Engineer: The target is GreA, a transcription elongation factor from the Pseudomonas fluorescens group, and the site is a patch of strands and adjoining loops.

The target sequence is: MTTIAITTRGEKRLKEELAHLKTITLPDIAEKLRTYNIESTEYKSIEEQQGFALGRINGIETTLSAASIIDPSKMSYLNRVTFGATVTVENIDTSEVHQYQIVGDVEADLKTGLIPSSSPLSRALIGKMEGDLAIVNSSDGDIELEILKIEYI

The starting nanobody is: QVQLVESGGGLVQAGGSLRLSCAASGFTFSTRAMGWYRQAPGKEREFVAAINWNGRRTYYADSVKGRFTISRDNAKNTVYLQMNSLKPEDTAVYYCAVRWGGFGSSRGLYGYWGQGTQVTVSS

A model of the two together, with the target as the first chain:
């Protein structure tokens, strides 16, 4: 049995999505299936939506049942980057400063800086300490990042 | 295997100077922050100075600011501590380390220390 790490925030978000799927999305789909002709293209489209929703429900339930829940706010004793760390980095070439949090793959959101723990960026950061250089290999060449700050929040 | 070997300690009179060296091996030195720590008899190990991977950022404990200078030579895998205007209260075993924590000290899951070098400052 494989344990999946997710943060306390990721667990909350998955539970909220699960509740929405079960109490809003599925009942809405069920009503639509009652109103369309079973042979119509609309009915078949709604059946596909139902399949997707049921698959998503099963996926969330499987994830939550296998999850190891990590609360980053209780890890402030750590001085190195690990799962759950919020890391401020400076790109050596551009001087741009970015902030990322390393989270479970199922809760990642690149738009808000939540990077999956399996990503090349996360792998380069894990194990580093403040003042270290992290090197991220990419198809466009290596990206060099200095670790400026490590927080657990 | 990580190895850190400190040298340059000794007996010196107050007001004198010493330069400590730390030769590092067993890891990629040029990408790691380094630090100096010291431990006087009967006291906890305390932070002295730290330097980032390329040497452009340095940090010092308040008790040593203006007197001590940390530097590094990535070509030689060596970190240095120039200690000037030494005082009897600087007497301690000095350790170099892969940076142990943030500024002011914290615990980490990993930390390699050298065996230390004794600095004794007589009044």
């Amino acid at each position: 049995m494989t344990t999946i790490a997710i943060t306390t925030r990721g667990e909350k978000r998955l539970k909220e999505e699960l509740a929405h799927l079960k109490t809003i999305t599925l009942p809405d789909i069920a009503e639509k299936l009652r109103t369309y002709n079973i042979e119509s293209t609309e009915y078949k489209s709604i059946e596909e939506q139902q399949g997707f929703a049921l698959g998503r429900i099963n996926g969330i339930e499987t994830t939550l049942s296998a999850a190891s829940i990590i609360d980053p706010s209780k890890m402030s004793y750590l001085n190195r980057v690990t799962f759950g760390a919020t890391v401020t980095v400076e790109n050596i070439d551009t001087s741009e400063v970015h902030q990322y949090q390393i989270v479970g793959d199922v809760e990642a959101d690149l738009k808000t800086g939540l990077i999956p723990s399996s990503s090349p960026l996360s792998r380069a950061l894990i194990g580093k300490m403040e003042g270290d250089l992290a090197i991220v290999n990419s198809s466009d060449g290596d990206i060099e990042l200095e670790i400026l700050k490590i927080e657990y929040i | 295997q990580v190895q850190l070997v400190e040298s340059g300690g000794g007996l010196v009179q107050a007001g004198g100077s010493l330069r400590l060296s730390c030769a590092a091996s067993g890891f990629t030195f040029s990408t790691r922050a380094m630090g100096w720590y010291r431990q006087a008899p009967g006291k906890e190990r305390e932070f002295v100075a730290a330097i980032n991977w390329n040497g452009r950022r340095t940090y010092y404990a308040d008790s040593v600011k203006g007197r001590f200078t940390i530097s590094r030579d990535n070509a030689k895998n060596t970190v240095y501590l120039q200690m000037n205007s030494l005082k009897p209260e600087d007497t301690a075993v000095y350790y170099c380390a892969v940076r142990w924590g943030g500024f002011g000290s914290s615990r980490g899951l990993y930390g390699y220390w050298g065996q230390g070098t004794q600095v004794t400052v007589s009044s």

How do they meet?

Analyst: The structures and every shift in binding are computed predictions, unconfirmed by measurement. Numbering runs sequentially along each chain. The binder's CDR1 and CDR2 loops lie against target G131, D132 and L133, while binder R57 forms salt bridges with target E90 and E146. In CDR3, W100 makes a backbone hydrogen bond to target N79.

Engineer: The first round is T31H, in CDR1. Is the binder worse for it?

Analyst: No, it is predicted to bind better, and this becomes the parent sequence, the base for further changes. Both residues pack against target L133 and share a backbone hydrogen bond with it, so the contacts don't explain the gain.

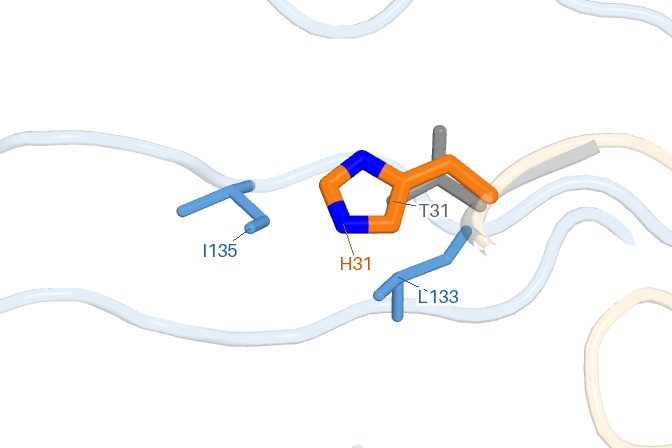
T31H beside target L133 and I135, with the old side chain gray, the new one orange and target residues blue. These views use one predicted model apiece and draw its polar contacts as dashes; the text counts only contacts that most of the models share.

Engineer: Is N52D, in CDR2, likely to reinforce the interaction?

Analyst: No, it is predicted to undermine it severely. Binder N52 rests on target G131 and hydrogen-bonds to E146, whereas the variant has no reliable pose. Aspartate probably fails because it replaces a hydrogen-bond donor with a negative charge beside a glutamate.

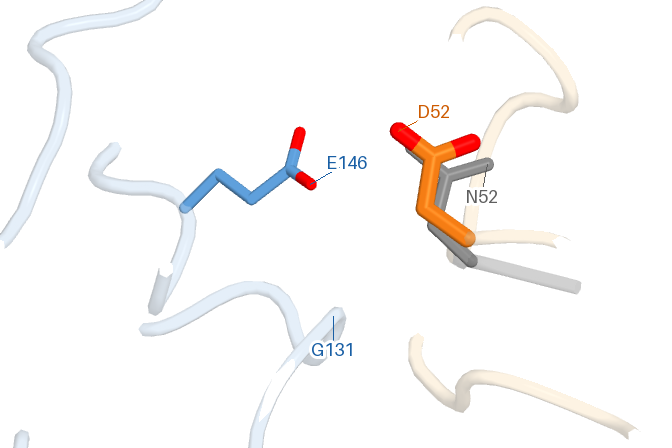
N52D with target G131 and E146.

Engineer: Would W100D, in CDR3, be a step backward?

Analyst: No, the prediction is more like standing still, so the parent sequence stays. There, W100 lies against target E130 and G131, while aspartate only grazes N79 and M129. The large ring appears replaceable.

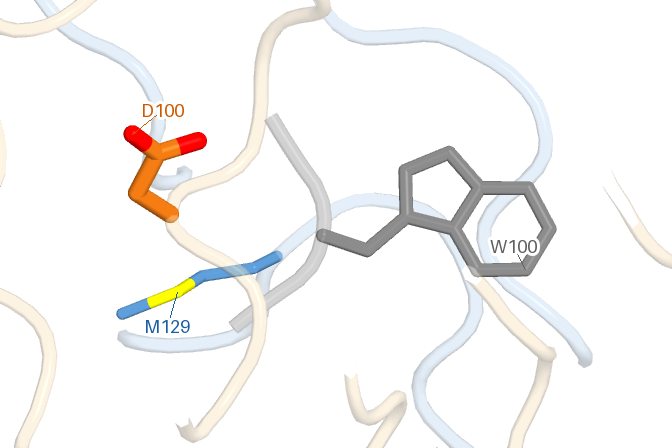
W100D near target M129, with the old binder laid onto the new pose.

Engineer: Is binding worse with H31F in CDR1 plus G101L and G102M in CDR3?

Analyst: Yes, predicted binding is far worse. Binder H31 contacts target L133, while neither glycine has a steady partner, and the variant cannot be placed with confidence. CDR3 may need the glycines' flexibility, but no single change can be blamed.

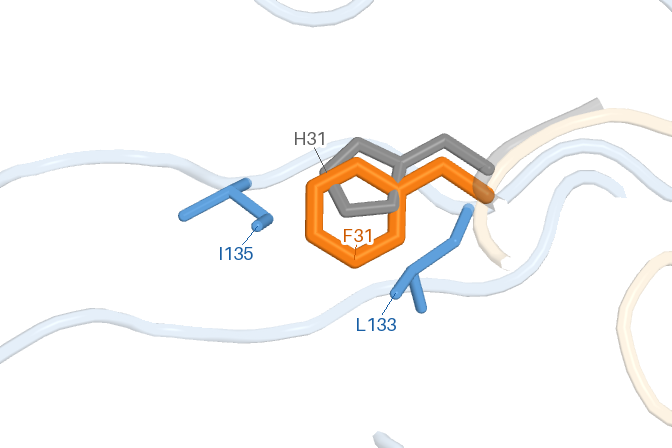
H31F with target L133 and I135.

Engineer: Is W53Q, in CDR2, likely to strengthen the interaction?

Analyst: No, it is expected to weaken it greatly. Binder W53 packs against target I92, D132, L133 and E146, and hydrogen-bonds to E146 and the G131 backbone. Glutamine yields no dependable pose. It can still make hydrogen bonds, so the broad ring is probably what is missed.

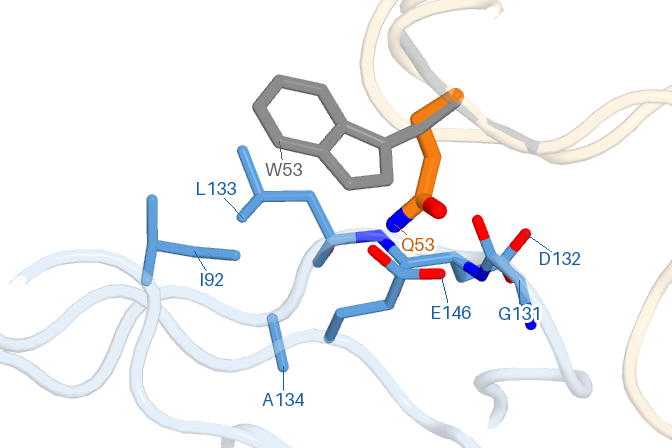
W53Q laid onto the earlier pose, among target I92, G131, D132, L133 and E146.

Engineer: Would G108P, in CDR3, set the binder back?

Analyst: No, modelled binding stays about level, and the change is not kept. Neither residue has a lasting target contact, and the loop seems to tolerate a stiffer backbone here.

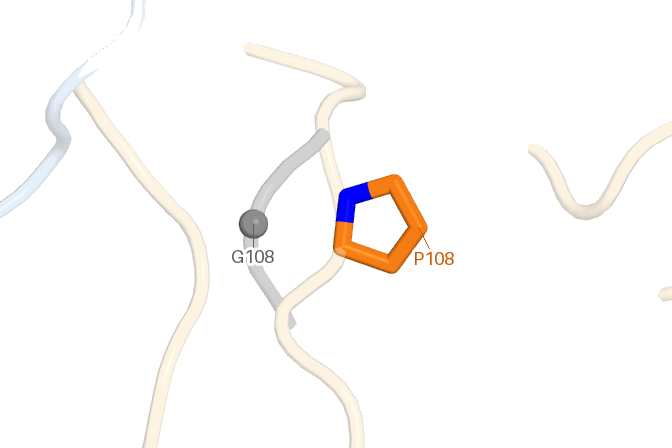
G108P, with the old binder laid onto the new pose and no target residue close enough to draw.

Engineer: Does W100A bind worse than the parent sequence?

Analyst: Yes, it is predicted to. Alanine rests on target M129 in place of tryptophan's packing against E130 and G131. Lost bulk alone cannot explain this, since aspartate is tolerated here.

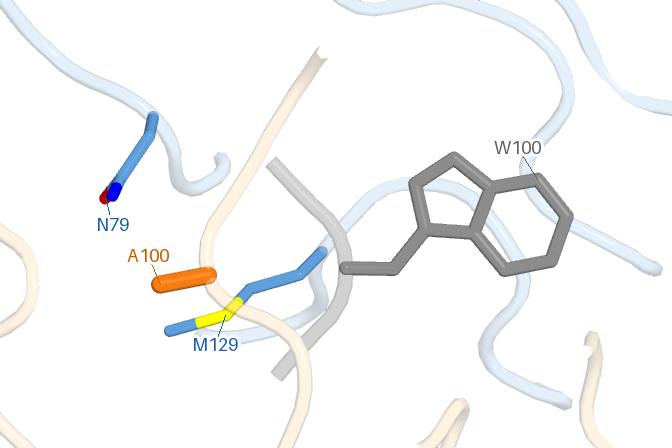
W100A near target N79 and M129, with the old binder laid onto the new pose.

Engineer: Is A33L, in CDR1, likely to reinforce binding?

Analyst: No, the prediction is a large loss. Binder A33 sits against target G131 and makes a backbone hydrogen bond to D132. With leucine no convincing pose emerges, which suggests too little room for a branched side chain.

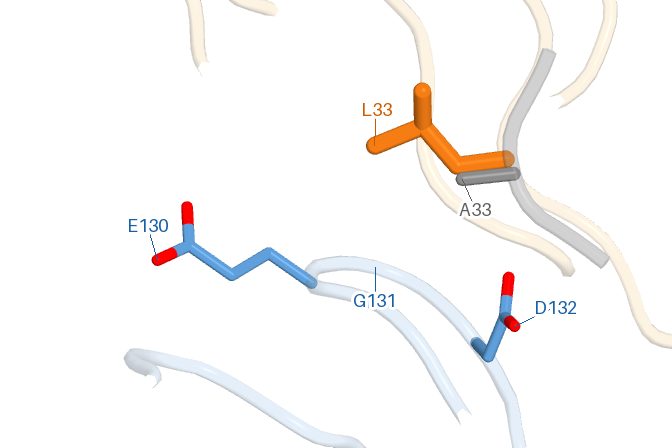
A33L with target E130, G131 and D132.

Engineer: Would N52W in CDR2, with R99K and R107S in CDR3, be a step backward?

Analyst: Yes, computed binding worsens. Binder W52 packs against target G131, E146 and L148 but lacks asparagine's hydrogen bond to E146. Binder N54 gains a hydrogen bond to that glutamate, while R57 loses its salt bridge to it. K99 keeps arginine's packing on target M129, and S107 drops a faint contact with target N79. The rearrangement around E146 may be the cost, though nothing isolates it.

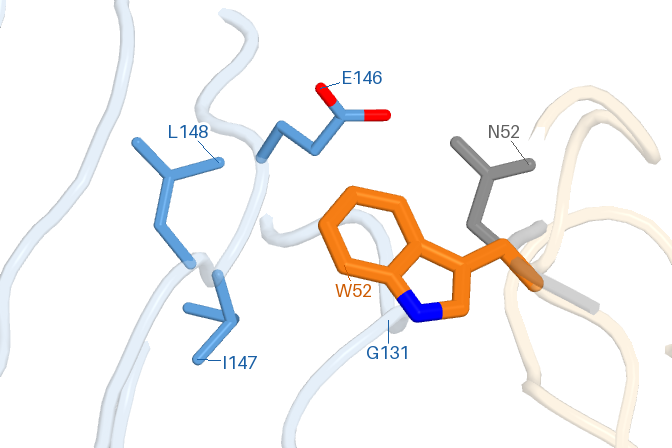
N52W with target G131, E146, I147 and L148.

Engineer: Is the binder worse after A33D?

Analyst: Yes, far worse in the prediction. Alanine's fit against target G131 and D132 gives way to an uncertain pose. As with leucine, size is a likely cause, and the nearby target acids E130 and D132 may add repulsion.

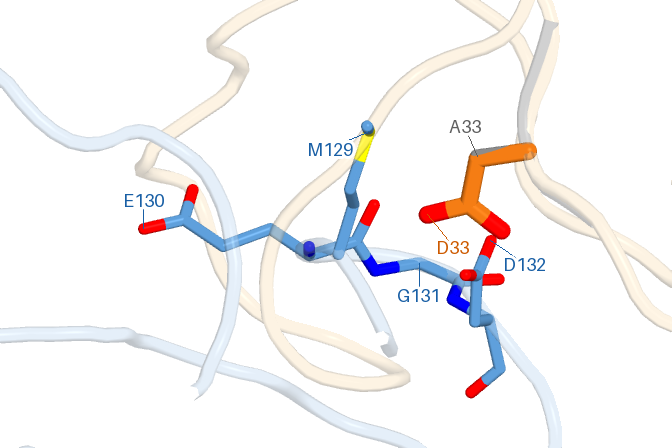
A33D laid onto the earlier pose, beside target M129, E130, G131 and D132.

Engineer: Are R32Y and A33L in CDR1, with V98I in CDR3, likely to strengthen the interaction?

Analyst: No, they are predicted to weaken it sharply. In the parent sequence, R32 forms a salt bridge with target D132, A33 meets target G131, and V98 brushes target M129. The variant has no trustworthy pose. A33L is damaging enough alone, so this says little about the other two.

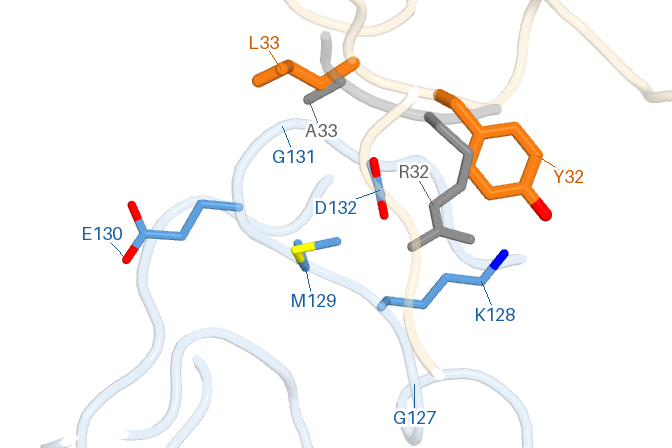
A33L and R32Y along target G127 to D132.

Engineer: Would W53F be a step backward?

Analyst: No, predicted binding holds about steady, and the parent sequence stays. Phenylalanine keeps the packing on target I92, D132, L133 and E146 and the backbone bond to G131. It loses the hydrogen bond to E146, which therefore seems dispensable at this position.

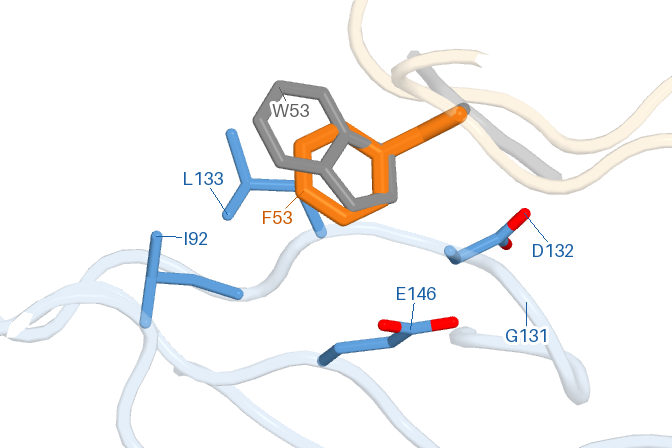
W53F among target I92, G131, D132, L133 and E146.

Engineer: Is binding worse with W53Y, V98F and W100D together?

Analyst: No, it is predicted to be better, and all three enter the parent sequence. Y53 keeps tryptophan's contacts except the hydrogen bond to target E146. F98 packs against target M129, which valine hardly reaches. D100 gives up packing on target E130 and G131 for a light touch on N79. An aromatic ring suits methionine's nonpolar side chain, making F98 a plausible contributor, but the gain belongs to the set.

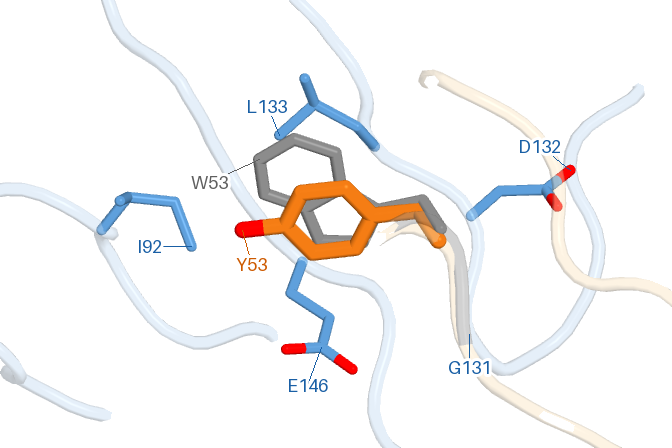
W53Y among target I92, G131, D132, L133 and E146.

Engineer: Is R32T likely to reinforce the interaction?

Analyst: Yes, it is predicted to, and it is carried forward. Arginine's salt bridge and packing with target D132 go, and threonine only skims M129 and D132. However, the pose shifts, and binder D100 gains a salt bridge with target R80 and packing on M129. The shorter side chain may let the binder settle into a better overall fit.

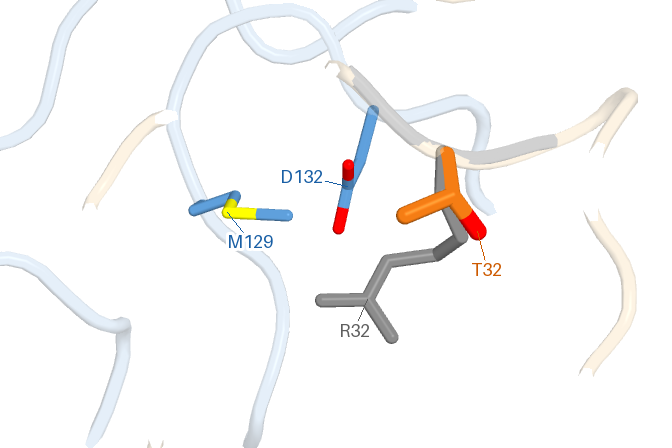
R32T with target M129 and D132.

Engineer: Would Y53W now set the binder back?

Analyst: No, computed binding is about the same, so Y53 stays. Tryptophan keeps the same packing and restores the hydrogen bond to target E146, again suggesting that the ring matters more than that bond.

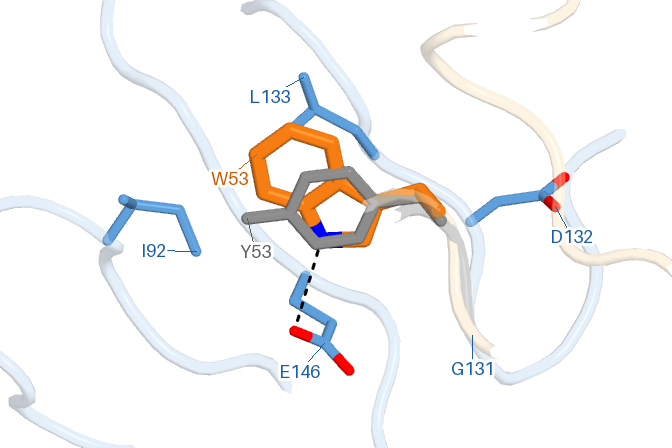
Y53W among target I92, G131, D132, L133 and E146.

Engineer: Is the binder worse after F98L, R99K and Y110D, all in CDR3?

Analyst: Yes, it is expected to bind worse. L98 scarcely reaches target M129, where F98 packs. In this parent sequence, R99 lies against target E130, forming a salt bridge and a hydrogen bond to its backbone, while lysine only grazes M129 and E130. Neither residue at binder position 110 has a steady contact. The pose also shifts, and binder D100 loses its bridge to target R80. Any of these losses could contribute.

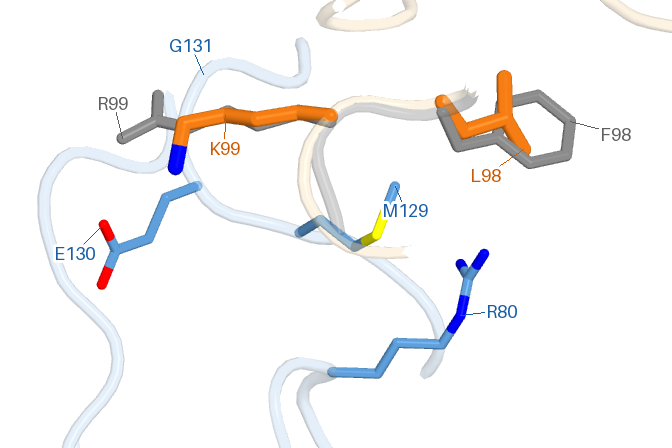
R99K and F98L with target R80, M129, E130 and G131.

Engineer: Is D100G likely to strengthen binding?

Analyst: No, it is predicted to weaken it. Aspartate packs against target N79 and M129 and pairs with R80. Glycine barely meets the first two and has no charge for the third. Binder F98 also loses its packing on M129, so D100 may help position the loop.

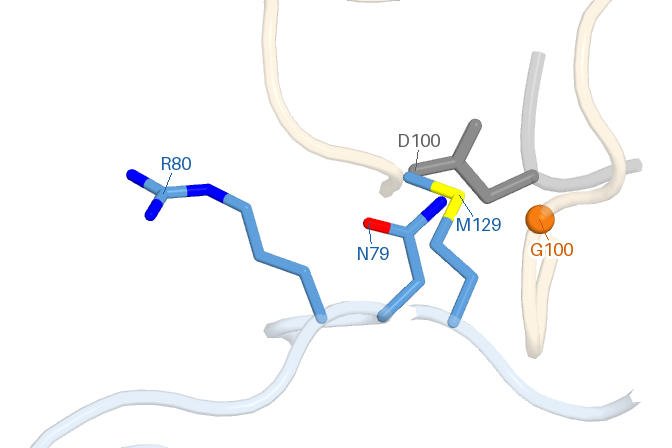
D100G with target N79, R80 and M129.

Engineer: Would D100E be a step backward?

Analyst: Yes, modelled binding worsens. Glutamate keeps the charge, yet loses the salt bridge with target R80 and only brushes N79 and M129. Its extra methylene probably puts the carboxylate out of place.

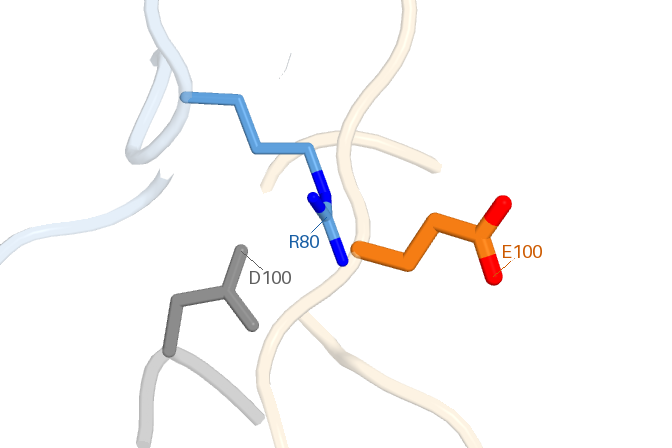
D100E near target R80, with the old binder laid onto the new pose.

Engineer: Which design is best overall?

Analyst: The one carrying T31H, R32T, W53Y, V98F and W100D. It is predicted to bind far better than the start, with a confidently modelled interface.

Its sequence is: QVQLVESGGGLVQAGGSLRLSCAASGFTFSHTAMGWYRQAPGKEREFVAAINYNGRRTYYADSVKGRFTISRDNAKNTVYLQMNSLKPEDTAVYYCAFRDGGFGSSRGLYGYWGQGTQVTVSS

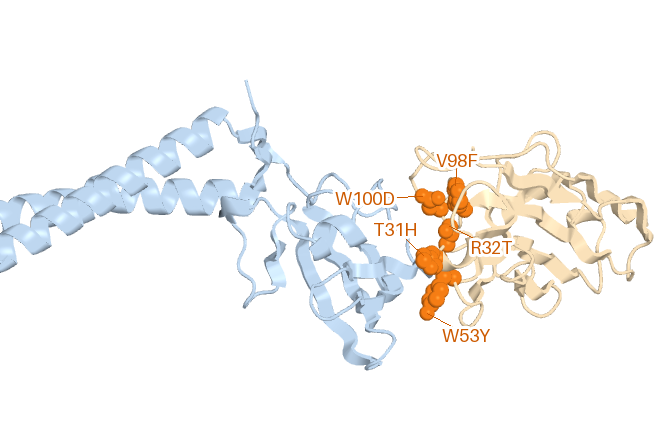
The whole final complex, with the target pale blue, the binder pale orange and side chains that differ from the start as orange spheres.

Engineer: What does this target want from a binder?

Analyst: The predictions favor a close fit along target G131 to L133, held by backbone hydrogen bonds. On the binder, that means histidine at 31 against target L133 and I135, a small alanine at 33, and an aromatic ring at 53. The target's acids suit a neutral donor, binder N52, beside E146, and a positive charge, binder R57, bridging E90 and E146, though R57 itself is never varied.

In CDR3, they favor F98 against target M129, R99 paired with target E130, and D100 paired with target R80. Support for the first two comes from combined changes, and the last pairing appears once threonine replaces arginine at binder position 32.

They disfavor larger residues at binder position 33, acids at 33 or 52, glutamine in place of the ring at 53, and glycine or glutamate at 100 once its salt bridge has formed.